A surface that mixes acidic and basic side chains with a small patch of hydrocarbon poses an awkward problem: a binder has to cover the greasy part without burying the surrounding charges unpaired. Here that surface belonged to an N-acetyltransferase from Paracoccus, and the binder was an antibody Fv. Every structure, and every gain, loss or lack of change, was computed rather than measured.

Target sequence: MPDYHFRPVDRDDLPMLAEWLRDPLVAEWWPVPDHQLTLVTEDLDRAVMRQFIALHGEKPVGYAQCYPAHHWPAPHFHDLPPDTIAIDVFGAPEGRGHGGAWLRALGDLLLRETSLLVIDPSPDNRRAIRAYEKAGFTGDTVRLDSEGQSVRIMTRLR

Starting design: VH: QVQLVQSGAEVKKPGASVKVSCKGSGYNIRYAFMHWVRQAPGQRLEWIGEILPIVGLTKYNQKFKGRVTLTVDISASTAYMELSSLRSEDTAVYYCARMPYKLKGPLDIWGQGTLVTVSS VL: DVVMTQSPLSLPVTPGEPASISCRSSQSVVEILGNAALNWYLQKPGQSPQLLIYGISNRFSGVPDRFSGSGSGTDFTLKISRVEAEDVGVYYCMQRQNNTWTFGQGTKVEIK

The prefixes H: and L: mark the antibody's heavy and light chains, each numbered sequentially, and residues without a prefix belong to the target. At the outset, CDR-H2 laid aliphatic side chains over Leu14, Pro15, Leu37 and Thr41, CDR-H1 and CDR-H3 brought aromatic rings to Pro15, and CDR-L3 met Asp10 and Asp12.

The first design changed L:isoleucine 32 to leucine and L:asparagine 35 to arginine, in CDR-L1. Neither old residue had a lasting contact with the target. Predicted affinity was much higher, and both edits were carried forward. L:Leu32 grazed Arg7, while L:Arg35 had no stable partner in this model. H:Lys104 lost both its proximity to Arg7 and its salt bridge with Asp13. Separating two positive charges may have helped, but neither edit could be credited alone.

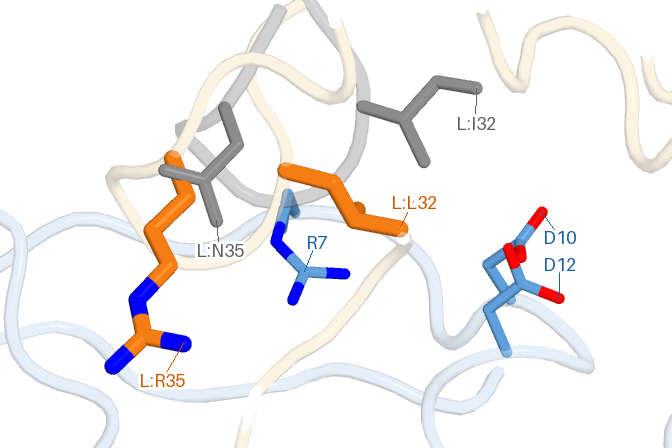
L:isoleucine 32 to leucine and L:asparagine 35 to arginine, with old side chains gray, new ones orange, and target residues Arg7, Asp10 and Asp12 blue. In every panel, a dashed line is a polar contact in that particular model; the description keeps to bonds found in a majority of the models.

The next edit was H:tyrosine 31 to valine, in CDR-H1, where the ring had rested against Arg22. Predicted affinity came out much lower than for the best design so far, so tyrosine stayed. The complex could not be modelled reliably. A short, branched valine probably could not replace the broad face that tyrosine offered the arginine.

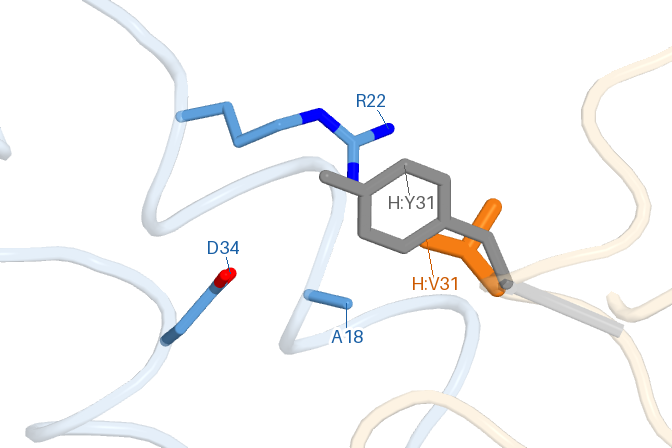
H:tyrosine 31 to valine, with Ala18, Arg22 and Asp34.

Changing L:leucine 33 to proline altered a CDR-L1 residue that brushed Arg7, Asp13, Glu58 and Pro60. This design had much lower predicted affinity and was dropped. Proline lay against Glu58, and the backbone of H:Thr58 lost its hydrogen bond to Arg11. Proline restricts backbone shape, so it may have reshaped the loop and shifted the whole fit.

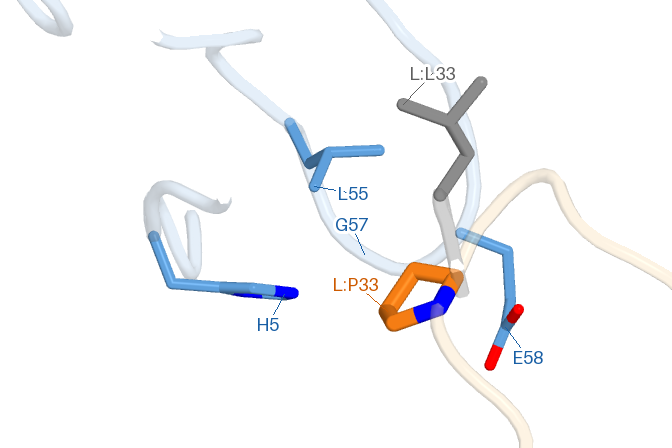
L:leucine 33 to proline, with the old binder overlaid on the new pose and His5, Leu55, Gly57 and Glu58 shown.

In CDR-L3, L:tryptophan 101 to threonine replaced a large ring that had no persistent target contact. Predicted affinity was higher, making this the best design so far. Threonine did not engage the target either, so direct contacts did not explain the gain. Less bulk may have let neighboring loops settle differently.

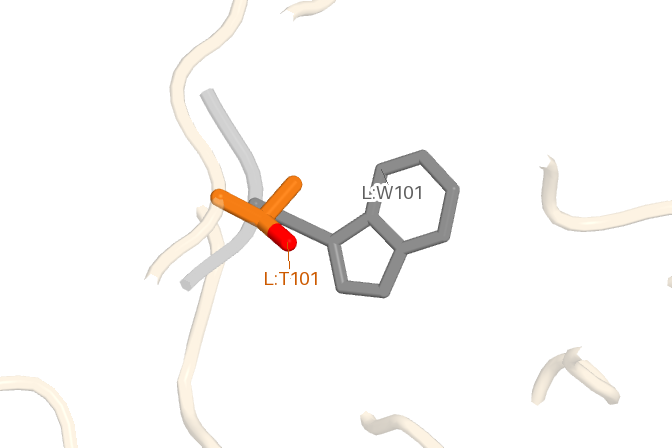
L:tryptophan 101 to threonine, with no target residue near enough to draw.

Another design paired H:lysine 104 to glutamate, in CDR-H3, with L:arginine 35 to lysine. By now H:Lys104 only skimmed Glu58, while L:Arg35 sat near Arg7 and formed a salt bridge with Asp13. The pair gave much lower predicted affinity, and neither edit was kept. No dependable pose emerged. The new acid may have been repelled by Glu58, or lysine may have paired with Asp13 less well than arginine had.

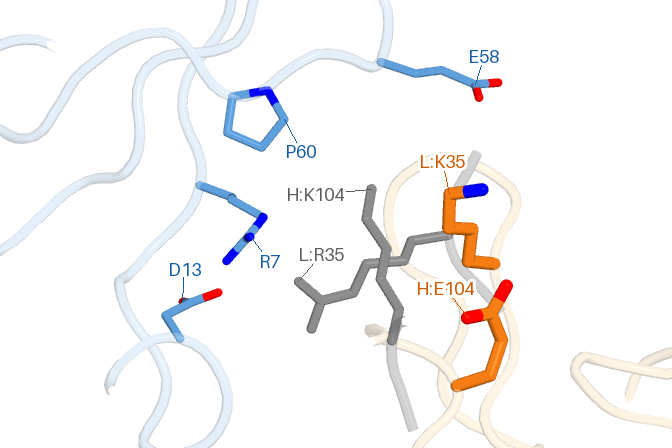
H:lysine 104 to glutamate and L:arginine 35 to lysine, with Arg7, Asp13, Glu58 and Pro60.

Next came L:arginine 96 to serine, at a CDR-L3 position that formed a salt bridge with Asp12. Predicted affinity was far lower, and arginine was retained. The binder's placement became uncertain. Serine has neither the charge nor the reach of arginine, which suggested that the bridge had served as an anchor.

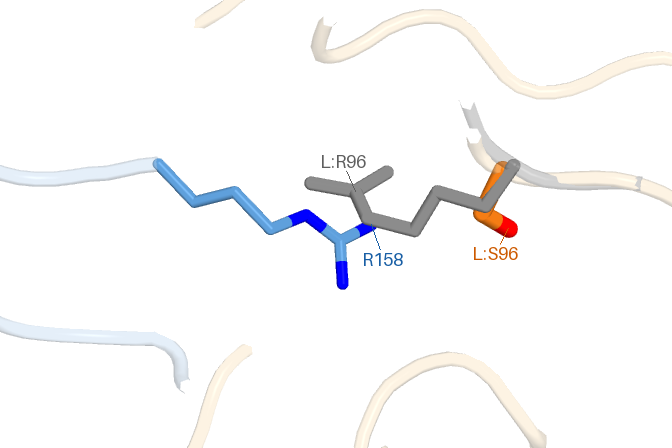
L:arginine 96 to serine, with the old binder overlaid on the new pose and Arg158 shown.

The edit H:glycine 105 to phenylalanine added a ring at a CDR-H3 position with no regular target partner. It left predicted affinity much lower and was discarded. The ring found no partner either. H:Met99 now touched Asp12 and H:Leu103 touched Asp12 and Asp13, while H:Tyr101 lost its contact with Met16 and its hydrogen bond to Glu19. The loop apparently rearranged, trading well-matched contacts for hydrocarbon beside acids.

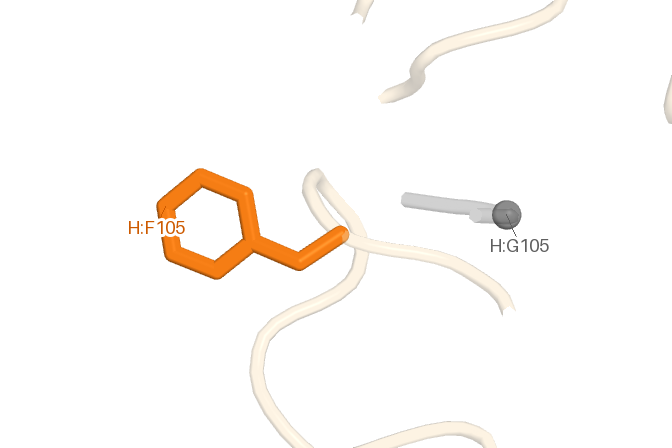
H:glycine 105 to phenylalanine, with the old binder overlaid on the new pose and no target residue in range.

Also in CDR-H3, H:proline 100 to asparagine was combined with H:tyrosine 101 to histidine. The proline had no sustained target contact, whereas the tyrosine lay against Pro15, Met16 and Glu19 and hydrogen-bonded to that glutamate. Predicted affinity moved higher, and both edits were adopted. Asparagine stayed off the target, histidine kept the Pro15 and Met16 contacts and the hydrogen bond, and H:Met99 reached Asp12. A smaller polar ring seemed sufficient, though the gain could also have come from freeing the backbone of proline.

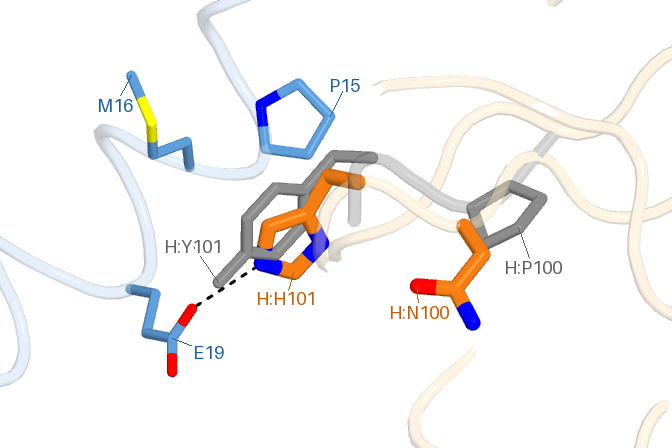
H:proline 100 to asparagine and H:tyrosine 101 to histidine, with Pro15, Met16 and Glu19.

In CDR-H2, H:leucine 57 to isoleucine came with H:threonine 58 to leucine. The original leucine touched Arg11 and Thr41, and the threonine's backbone hydrogen-bonded to Arg11. Predicted affinity was essentially unchanged, so the best design so far stood. All of those interactions survived, although H:Lys59 stopped leaning on Arg11. The likely explanation was that isoleucine resembles leucine and a backbone bond need not depend on the side chain.

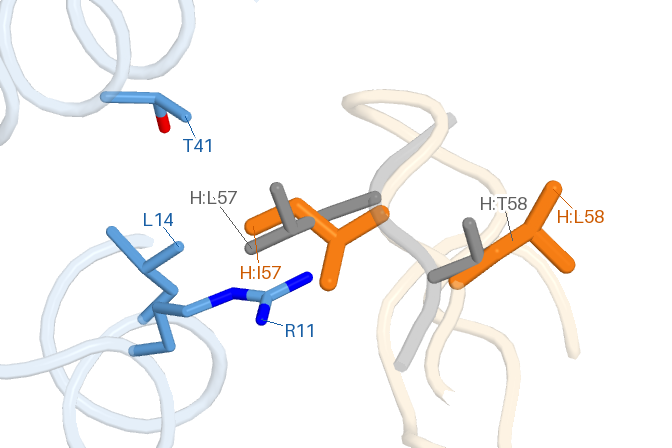
H:leucine 57 to isoleucine and H:threonine 58 to leucine, with Arg11, Leu14 and Thr41.

The following design changed H:phenylalanine 33 to leucine, where the CDR-H1 ring spanned Arg11 and Pro15. Much lower predicted affinity ruled it out. Leucine held on to Pro15 but missed Arg11, and H:Met99 left Asp12. Hydrophobicity alone seemed insufficient, probably because a flat ring reaches farther and lies well against arginine.

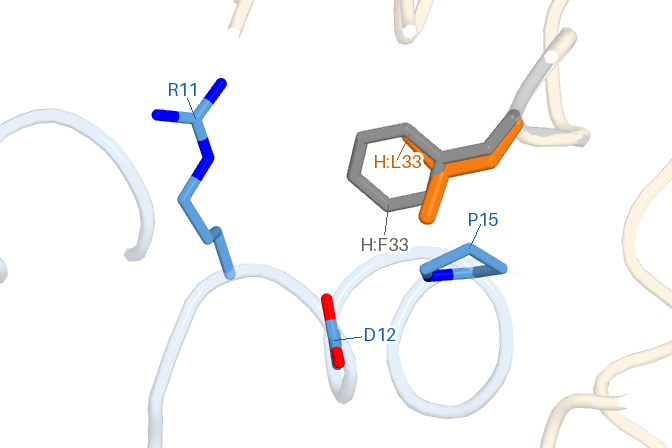
H:phenylalanine 33 to leucine, with Arg11, Asp12 and Pro15.

With H:lysine 102 to alanine, the edit fell on a CDR-H3 residue salt-bridged to Glu19. Predicted affinity stayed about level, and lysine remained. Alanine had no steady hold on the target. The bridge was apparently worth little, perhaps because pairing the charges barely repaid the cost of drawing them out of water.

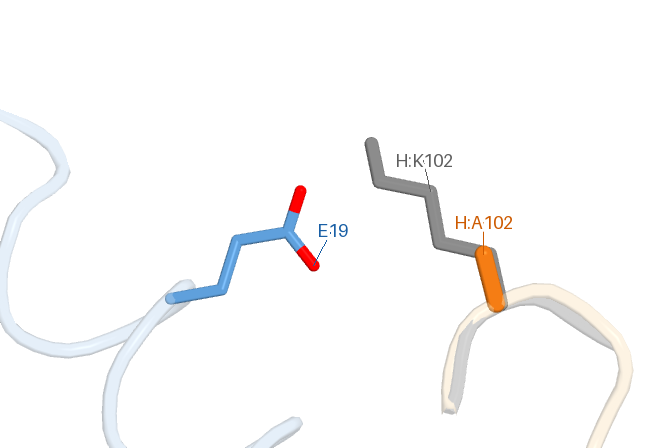
H:lysine 102 to alanine, with Glu19.

Back in CDR-H1, H:alanine 32 to glutamate placed an acid where there had been no consistent target contact. Predicted affinity was higher, and this became the best design so far. Glutamate only grazed Pro15, and H:Met99 lost its contact with Asp12. With no new salt bridge, the contacts offered no clear reason for the gain.

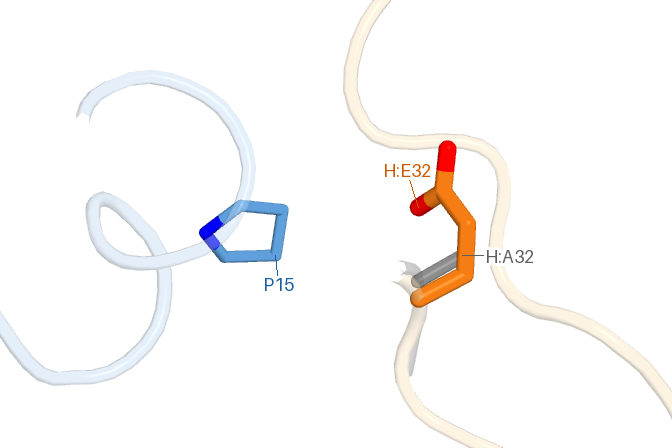
H:alanine 32 to glutamate, with Pro15.

A further design joined H:arginine 30 to glutamate with H:leucine 52 to histidine. The CDR-H1 arginine lightly touched Asp34, and the CDR-H2 leucine covered Leu14 and Pro15. Predicted affinity ended up much lower, and both edits were abandoned. There was no trustworthy pose to inspect. An acid near Asp34, a polar ring on the greasy patch, or both could have been responsible.

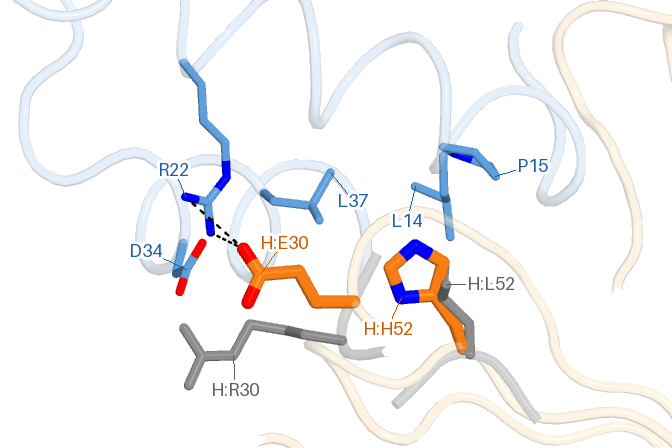
H:arginine 30 to glutamate and H:leucine 52 to histidine, with Leu14, Pro15, Arg22, Asp34 and Leu37.

Then H:leucine 52 to tyrosine was tried with H:leucine 57 to glutamate. The former leucine sat on Leu14 and Pro15, the latter on Arg11. Predicted affinity was far lower, so both leucines stayed. Tyrosine kept the old contacts and added Leu37, which H:Ile54 lost. Glutamate still touched Arg11 but came near Asp45. Arg11 gained a salt bridge with H:Glu50 and lost its hydrogen bond to H:Thr58. Crowding by the ring or repulsion from Asp45 may have outweighed the new bridge.

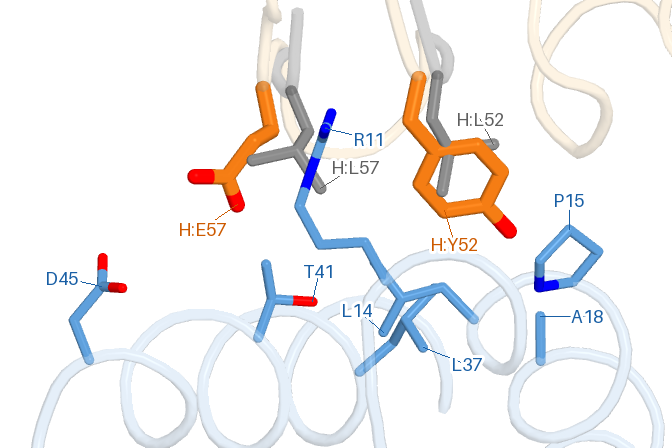
H:leucine 52 to tyrosine and H:leucine 57 to glutamate, with Arg11, Leu14, Pro15, Leu37 and Asp45 among the residues shown.

The edits H:leucine 57 to glutamine and L:leucine 32 to tryptophan replaced side chains resting against Arg11 and Arg7, respectively. Predicted affinity was lower, and the pair was set aside. Glutamine hydrogen-bonded to Arg11 and touched Thr41, but the H:Thr58 backbone bond disappeared, and tryptophan only skimmed Arg7. Either the exchanged hydrogen bond or the looser fit at Arg7 might have caused the decline.

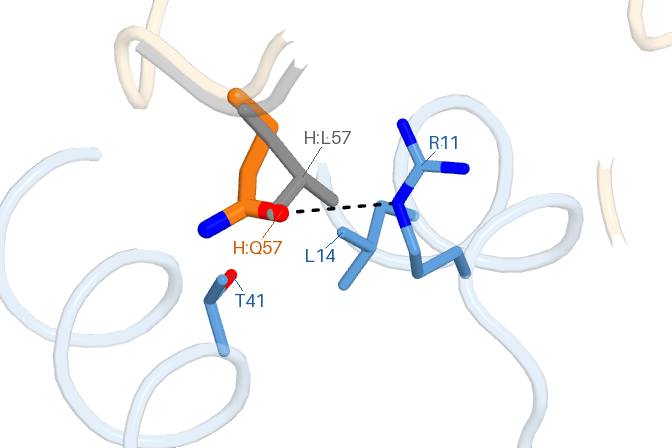
H:leucine 57 to glutamine, with Arg11, Leu14 and Thr41.

The best design overall carried L:Leu32, L:Arg35, L:Thr101, H:Glu32, H:Asn100 and H:His101. Its predicted affinity was much higher than that of the starting design, and its interface was modelled with confidence.

Final design: VH: QVQLVQSGAEVKKPGASVKVSCKGSGYNIRYEFMHWVRQAPGQRLEWIGEILPIVGLTKYNQKFKGRVTLTVDISASTAYMELSSLRSEDTAVYYCARMNHKLKGPLDIWGQGTLVTVSS VL: DVVMTQSPLSLPVTPGEPASISCRSSQSVVELLGRAALNWYLQKPGQSPQLLIYGISNRFSGVPDRFSGSGSGTDFTLKISRVEAEDVGVYYCMQRQNNTTTFGQGTKVEIK

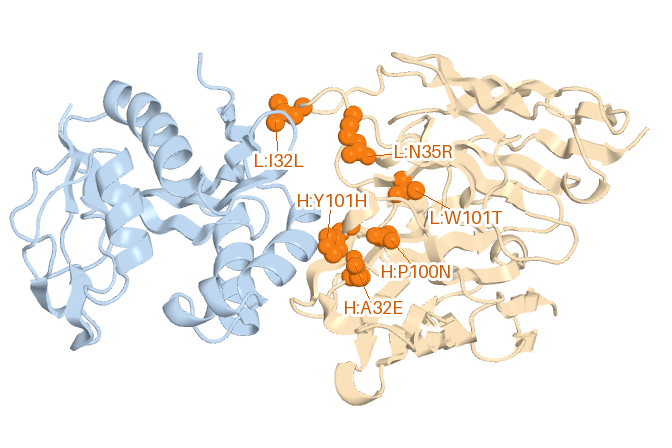
The whole final complex, with the target pale blue, the binder pale orange and the side chains that differ from the start as orange spheres.

Against this target, the predictions favored an aliphatic center, with H:Leu52, H:Ile54 and H:Val55 covering Leu14, Pro15, Leu37 and Thr41. Around it they favored rings: H:Tyr31 against Ala18 and Arg22 with a hydrogen bond to Asp34, H:Phe33 across Arg11 and Pro15, and H:His101 on Pro15 and Met16 with a hydrogen bond to Glu19.

Among the target's charges, Asp12 appeared to need the long, positive L:Arg96, accompanied by hydrogen bonds from L:Asn99 to Asp10 and Asp12, whereas the salt bridge to Glu19 was dispensable. Arg7 and Arg11 were suited by medium-sized hydrocarbon, as in L:Leu32 and H:Leu57. Each design seen to lose the backbone bond between H:Thr58 and Arg11 had lower predicted affinity. Positions with little direct contact mattered too, with L:Thr101 preferred to tryptophan and H:Glu32 to alanine.

The predictions argued against swapping the CDR-H1 rings for smaller aliphatic groups, replacing L:Leu33 with proline, or putting a large ring at H:Gly105. Less certainly, because the edits came in pairs, they also disfavored polar replacements for H:Leu52 and H:Leu57, and new acids near Asp34, Asp45 or Glu58.